# Editing a minibinder against a fungal lipid transfer protein

The target is the phosphatidylglycerol/phosphatidylinositol transfer protein from Agaricales.

Target sequence: MKFAATSAVFFSLAGLVASATIAKRNCPQAARFGGLSAFPVTVSPGDFNTQSITVSVNLNCPIEQFGIVPQFLDYTIEVPEASNNGHEQPIVLARRTFNFVPGTIQPTDEFTTQVPHAPFFAGAPYNIVLNMVYPINGTDGSSVLVEGGVSFPITIDA

Starting binder sequence: QLLDEDAFEIVLERDGKTVKFLVYPRDGNFQEAKNNPAIVERRRRRLERKWDFLLEVAERAAS

A model of the two together, with the target as the first chain:
Amino acid sequence: MKFAATSAVFFSLAGLVASATIAKRNCPQAARFGGLSAFPVTVSPGDFNTQSITVSVNLNCPIEQFGIVPQFLDYTIEVPEASNNGHEQPIVLARRTFNFVPGTIQPTDEFTTQVPHAPFFAGAPYNIVLNMVYPINGTDGSSVLVEGGVSFPITIDA
Amino acid sequence: QLLDEDAFEIVLERDGKTVKFLVYPRDGNFQEAKNNPAIVERRRRRLERKWDFLLEVAERAAS
Repeated sequence: MKFAATSAVFFSLAGLVASATIAKRNCPQAARFGGLSAFPVTVSPGDFNTQSITVSVNLNCPIEQFGIVPQFLDYTIEVPEASNNGHEQPIVLARRTFNFVPGTIQPTDEFTTQVPHAPFFAGAPYNIVLNMVYPINGTDGSSVLVEGGVSFPITIDA
Repeated sequence: QLLDEDAFEIVLERDGKTVKFLVYPRDGNFQEAKNNPAIVERRRRRLERKWDFLLEVAERAAS
């Protein structure tokens, strides 16, 4: 849809995008794999008062608009790939099964854990990353698994 | 289709079973990630480390 019908196209293009979003329950592509959040956003491993984190994902958009029903949720702490020049490995927070019950309103996964004692670097840009796995049908009846994910930035006071 | 963005394929084989993955790169730079063999290999190794969970998902889907 790239063309030079410019003045009417500018607000028409914006209207088209808004119209499509509204008709499909306002789930943007950024919400395709869920709305990930965590609290608190600053954690200190090994400090009893600040070492715990609650992680939550809202799965309404993947399930209701994008047809994605995840079965496996893999939560890690990672440095973003673009910033991972030291090749830091993911640190596992949780690996959880998810069993969607049809009819559930605002399906959510949530857990609380302590951030593990790992060799975190001060000032590094850490994220909580959720990688989810779900099956799709192959054209010949074989299984094809899809892995998609979202991230949520946190601060680790190491 | 779920694949309106670039995704890359990873195939794992173990004990005569084959599982195909379509993997979405993260961090907003899909073309750089897709064309970087080191990033692709790192993603492959991550999937290999969780093989038992992934095989369970694939077998459930096939039933």

Every structure and every effect on binding described here comes from computation, not from experiment.

## 1. Positions 27 and 54

The first mutant changes D to M at position 27 and L to N at position 54 of the starting binder. D27, in a loop, grazes target P80 and E81, while L54, in the second helix, rests against target V133.

Together, these edits are predicted to favor binding to the target. M27 finds no lasting partner, and N54 only brushes target V133 and L145. Removing an acid near target E81 may relieve repulsion, though neither edit is tested alone. This mutant becomes the template, the best design so far and the basis for further edits.

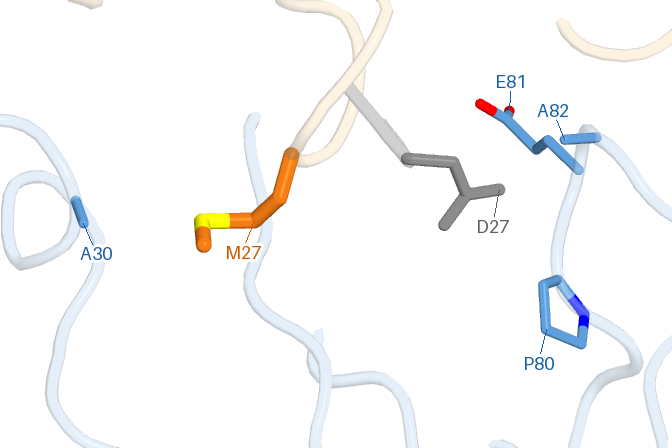
D to M at position 27 near target P80 and E81, with the old side chain gray, the new one orange and target residues blue. Each close-up shows one of several predicted models, with close polar atoms joined by dashes; only those that persist from model to model count as bonds in the text.

## 2. Position 53

The edit is F to V at position 53, where the binder's helix meets target F72.

The predicted takeaway is that binding improves, and V53 joins the template. Valine keeps the contact with target F72, so a compact hydrophobic group appears sufficient. The contacts do not reveal why it does better.

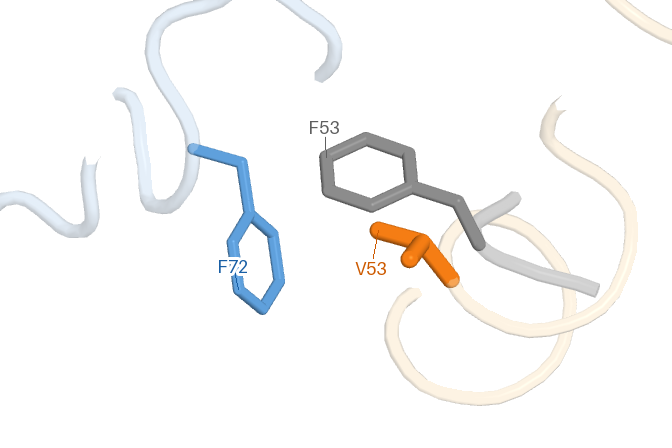
F to V at position 53 beside target F72.

## 3. Positions 23 and 54

This mutant combines V to F at position 23, in the binder's second strand, with N to L at position 54. V23 lies at the fringe of target E147, and N54 lightly touches target V133 and L145.

The pair greatly weakens predicted binding, and the template stays. No reliable bound arrangement emerges, so new contacts cannot be read. Because the starting binder accommodates L54, the bulky F23 is the likelier cause.

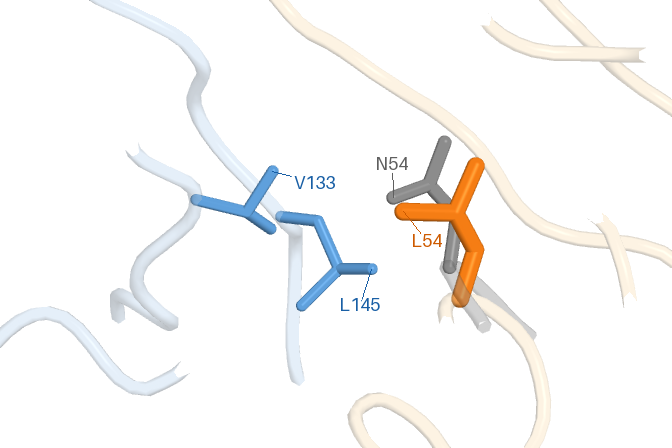
N to L at position 54 with target V133 and L145.

## 4. Positions 43, 46, 47 and 50

The helix receives R to K at position 43, R to H at position 46, L to Y at position 47 and K to N at position 50. R43 forms salt bridges with target E81 and E147, R46 engages target E78 and N131, L47 contacts target E147, and K50 pairs with target D74.

The computed effect on binding is strongly unfavorable, and the edits are dropped. The binder moves, with K43 and Y47 still at target E147. H46 hydrogen-bonds to target D74, and N50 contacts target F72, D74 and R95. Lost salt bridges to this acidic patch may contribute, but no single edit can be blamed.

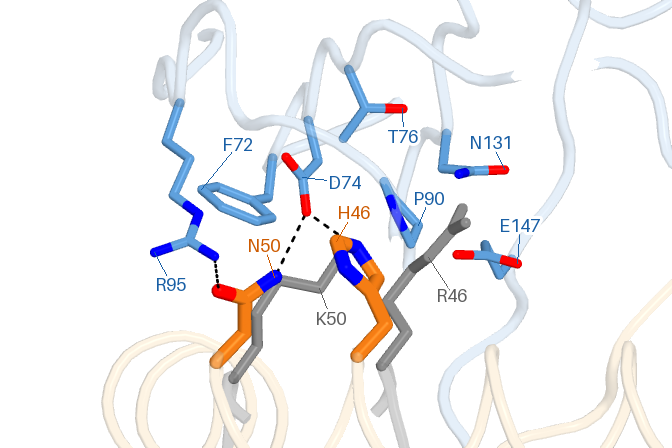
R to H at position 46 and K to N at position 50 among target F72, D74, R95 and N131.

## 5. Positions 20, 22, 26 and 50

The edits are K to R at position 20, L to V at position 22, R to V at position 26 and K to N at position 50. K20 and L22 touch target V144 and pair backbones with its strand. R26 reaches target E81, V129 and N131, and K50 bridges to target D74.

Evaluated for binding, the set receives a favorable prediction and enters the template. The binder resettles with its strand pairing intact, and V26 lies against target V129 and G149. N50 touches target F72 and hydrogen-bonds to target D74 and R95, while binder R49 takes over the salt bridge to D74. A small nonpolar residue plausibly suits the surface near V129, although the credit is shared.

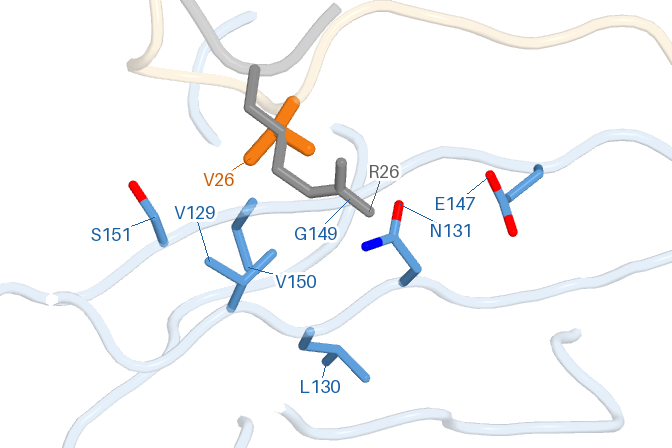
R to V at position 26 near target V129 and G149.

## 6. Position 23

The edit is V to H at position 23, whose valine makes only glancing contact with target E147.

This edit is predicted to strongly disfavor binding, so V23 remains. H23 gains a hydrogen bond to target E147, but binder R43 loses its salt bridge to that residue and turns toward target E78 and E81. Considering the earlier phenylalanine too, a ring may fit poorly here, whatever bond it offers.

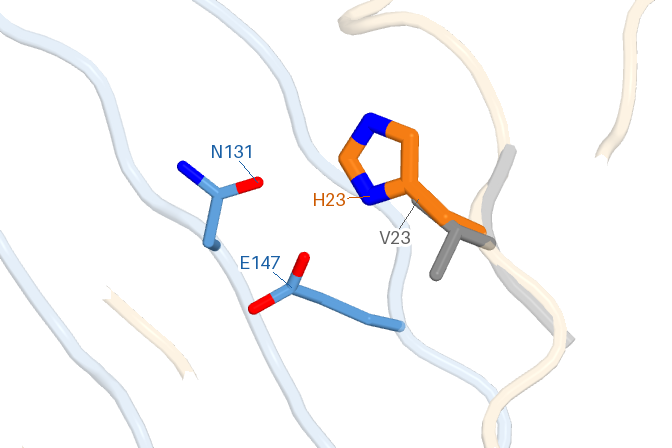
V to H at position 23 with target N131 and E147.

## 7. Positions 3, 42 and 58

This mutant carries L to F at position 3, R to N at position 42 and A to G at position 58. L3 has no regular target partner, R42 forms a salt bridge with target E81, and A58 rests on target L145.

In the prediction, binding deteriorates, and the template is kept. F3 and N42 make no persistent contact, while G58 forms a backbone hydrogen bond to target S143. The lost salt bridge, reduced cover of target L145 and glycine's tendency to loosen helices could each matter.

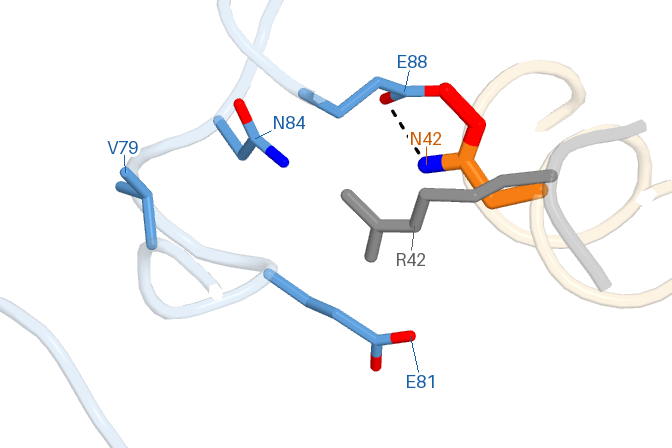
R to N at position 42 near target E81 and N84.

## 8. Position 21

The edit is F to Y at position 21, a strand residue lying against target L145.

It leaves predicted binding essentially unchanged, and the template retains F21. Tyrosine makes the same contact, suggesting that the ring does the work and the hydroxyl is merely tolerated. Binder M27 also gains backbone bonding to target S151, without evident benefit.

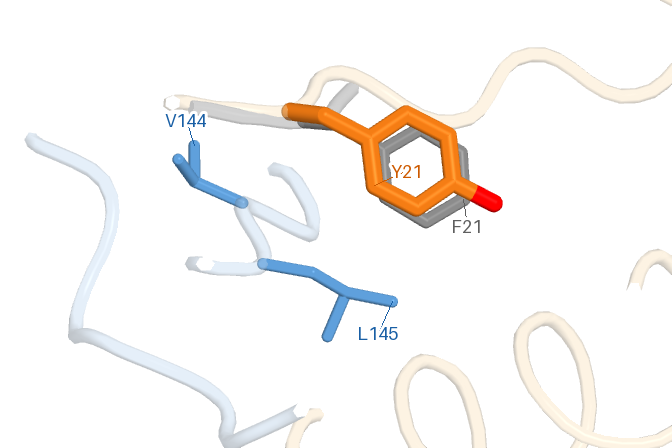
F to Y at position 21 beside target V144 and L145.

## 9. Position 50

The edit is N to K at position 50, restoring the starting residue. N50 touches target F72 and hydrogen-bonds to target D74 and R95.

The modelled effect on binding is unfavorable, so N50 stays. K50 forms salt bridges with target D74 and E147, but the binder shifts, separating its R49 from target D74 and its V57 from target Q71. Neutral asparagine probably fits better because it can bond to both an acid and a base while leaving room for R49.

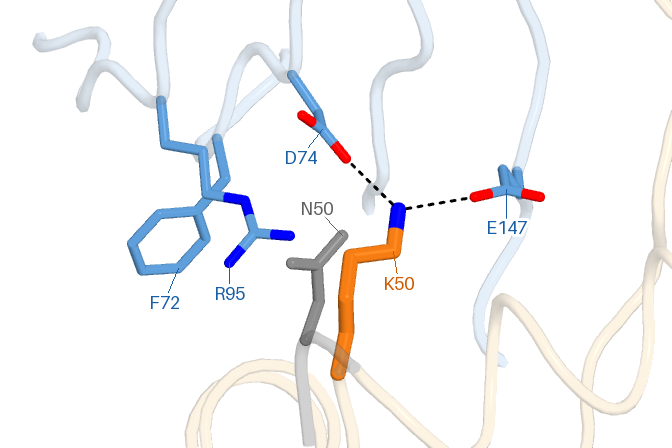
N to K at position 50 among target F72, D74, R95 and E147.

## 10. Positions 47, 60 and 62

The edits are L to F at position 47, R to A at position 60 and A to P at position 62. L47 contacts target E147, R60 hydrogen-bonds to target Q71, and A62 skims target S143.

The computed verdict on binding is strongly unfavorable, and none is kept. F47 still meets target E147, A60 loses its partner, and P62 grazes target N137. The binder is displaced, breaking its Y24 backbone bond to target E147 and its R46 salt bridge to target E78. Extra bulk at 47 or proline's disruption of the helix end may be responsible.

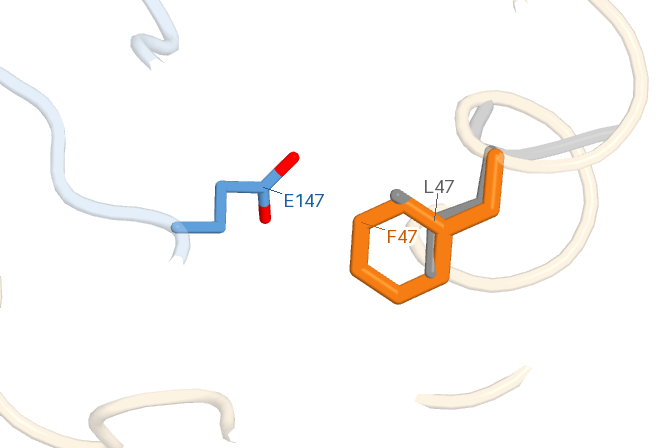
L to F at position 47 beside target E147.

## 11. Positions 23 and 57

This mutant makes V to I at position 23 and V to I at position 57. V23 borders target E147, and V57 sits against target Q71 and L145.

These edits are expected to favor binding, and both join the template. I23 remains peripheral, whereas I57 additionally reaches target P135. The longer side chain may fill this largely nonpolar patch better, though its contribution is not isolated.

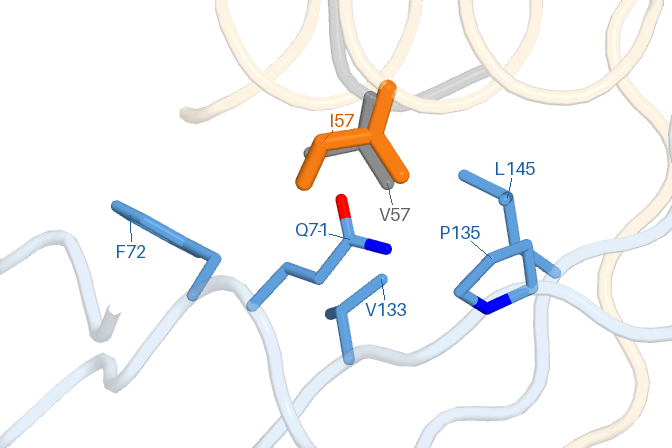
V to I at position 57 among target Q71, P135 and L145.

## 12. Positions 23 and 46

The edits are I to F at position 23 and R to K at position 46. I23 just reaches target E147. R46 lies along target D74 and N131 and forms salt bridges with target E78 and E147.

Predicted binding deteriorates sharply, leaving the template in place. F23 presses against target E147, K46 keeps only the bridge to target E78, and the repositioned binder loses contacts with target R32 and F33. A ring at 23 is again suspect, and lysine may also be unable to reproduce arginine's broad network.

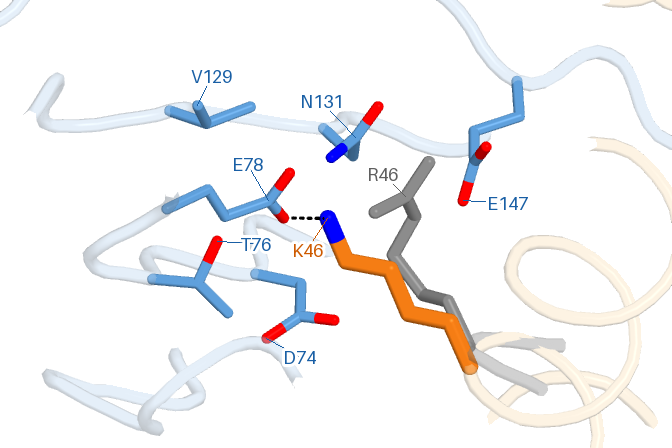
R to K at position 46 among target D74, E78, N131 and E147.

## 13. Positions 22 and 25

The edits are V to A at position 22 and P to D at position 25. The V22 backbone pairs with target L145 and E147, and P25 brushes target G149.

The pair weakens binding in the model and is discarded. A22 preserves the backbone bonds, but D25 has no stable partner. The binder shifts, and its V26 leaves target V129 and S151. Proline may hold this loop in shape, and alanine may support the strand less well than valine.

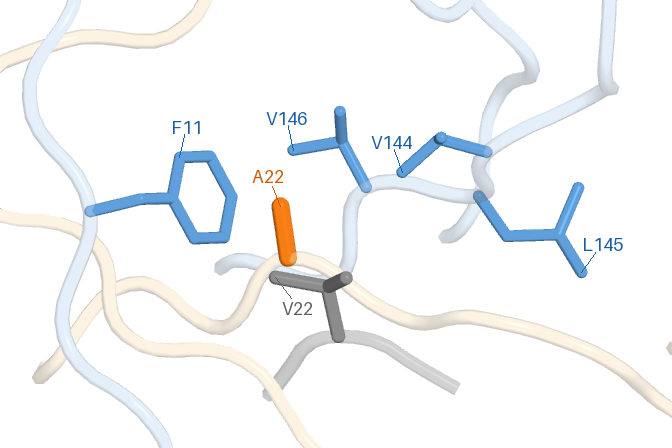
V to A at position 22 near target V144, L145 and V146.

## 14. Positions 19, 28 and 56

This mutant combines V to L at position 19, G to V at position 28 and E to S at position 56. V19 contacts target L145, G28 lies at the edge of target S151, and E56 has no consistent partner.

The predicted effect on binding is about null, so the template stands. None of the new residues holds a target contact. As the binder moves, its M27 trades target F33, G149 and S151 for P80, N127 and V129, so gains and losses may cancel.

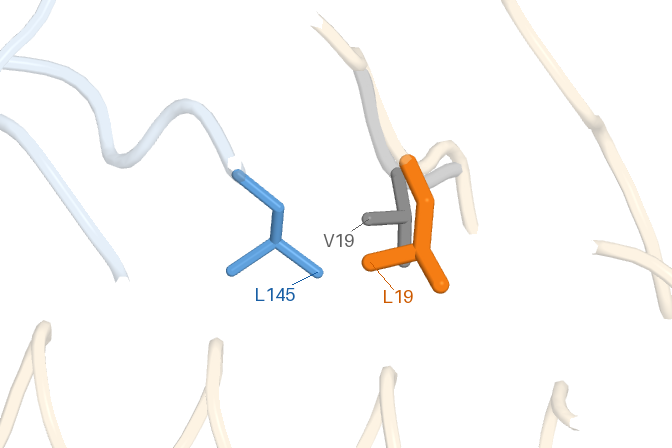
V to L at position 19 near target L145.

## 15. Positions 30, 43 and 56

The edits are F to A at position 30, R to I at position 43 and E to S at position 56. Binder F30 and E56 lack lasting target contacts, while R43 hydrogen-bonds to target N131 and bridges to target E147.

The prediction for binding is favorable, and this mutant becomes the template. A30 and S56 remain unengaged, and I43 only grazes target E147. Binder R46 now lies closely against E147, and binder M27 moves onto target P80. Removing a competing arginine may let R46 settle, but the edits are not tested separately.

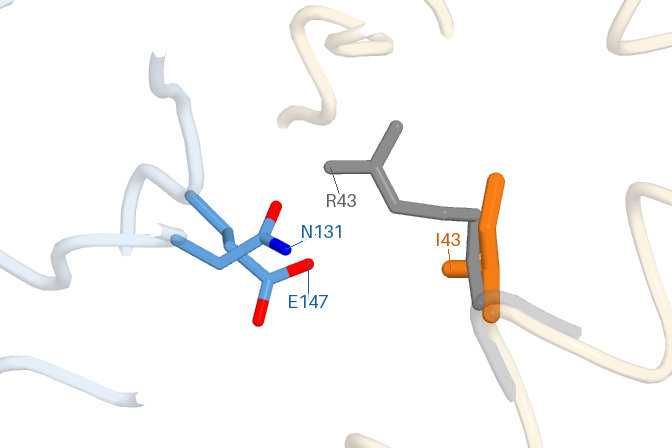
R to I at position 43 near target N131 and E147.

## 16. Positions 27, 46 and 62

The edits are M to T at position 27, R to L at position 46 and A to T at position 62. M27 contacts target P80 and N127, R46 engages target D74, N131 and E147, and A62 skims target S143.

Together they are predicted to disfavor binding and are not adopted. T27 disengages, L46 touches only target N131, and T62 meets target S142 and S143. That gain probably cannot offset losing methionine's reach and arginine's polar bonds.

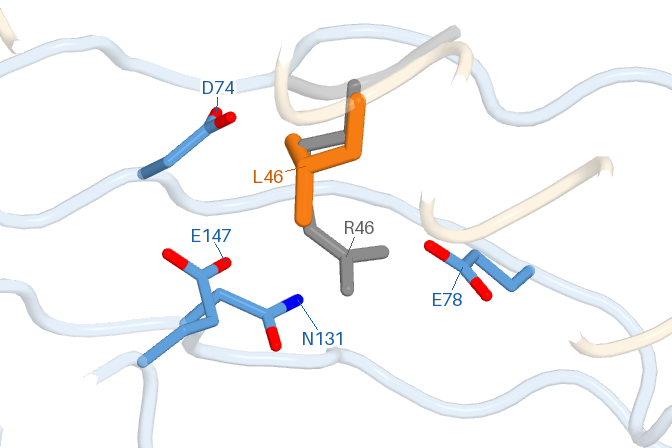
R to L at position 46 among target D74, E78, N131 and E147.

## What the target wants from a binder

The best design is mutant 15, which has a confidently modelled interface and far better predicted binding than the starting binder.

Final binder sequence: QLLDEDAFEIVLERDGKTVRFVIYPVMGNAQEAKNNPAIVERIRRRLERNWDVNLSIAERAAS

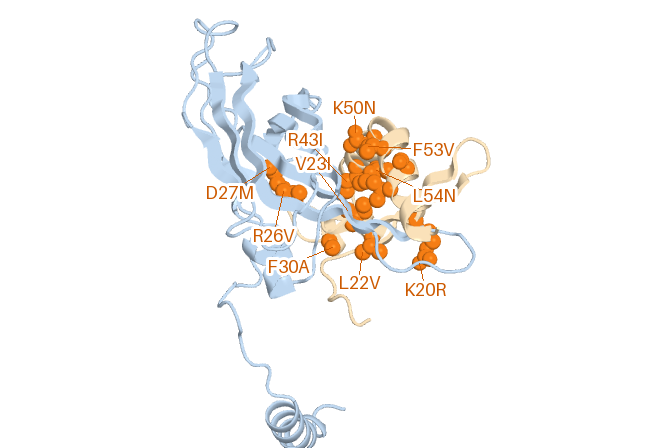
The final complex, with the target pale blue, the binder pale orange and side chains that differ from the start as orange spheres.

The predictions favor a binder strand whose positions 20, 22 and 24 pair through their backbones with target L145 and E147. An aromatic residue at 21 covers target L145, and binder Y24 meets target R32, F33 and V146. In the following loop, nonpolar V26 and M27 lie against the surface around target V129 and P80.

Along the helix, the favored design uses arginines at 42, 46 and 49 to meet target E78, E81, E147 and D74. More positive charge is not always preferred: asparagine outperforms lysine at 50, between target D74 and R95, and the best design has isoleucine at 43. Farther along, compact hydrophobic residues at 53, 57, 58 and 61 cover target F72, P135 and L145. Only the preferences for V53 and N50 over their starting residues rest on single edits.

The predictions argue most clearly against a ring at position 23, where valine or isoleucine fits. Replacing R46 or placing an aromatic residue at 47 also accompanies poorer predicted binding each time, though always alongside other edits.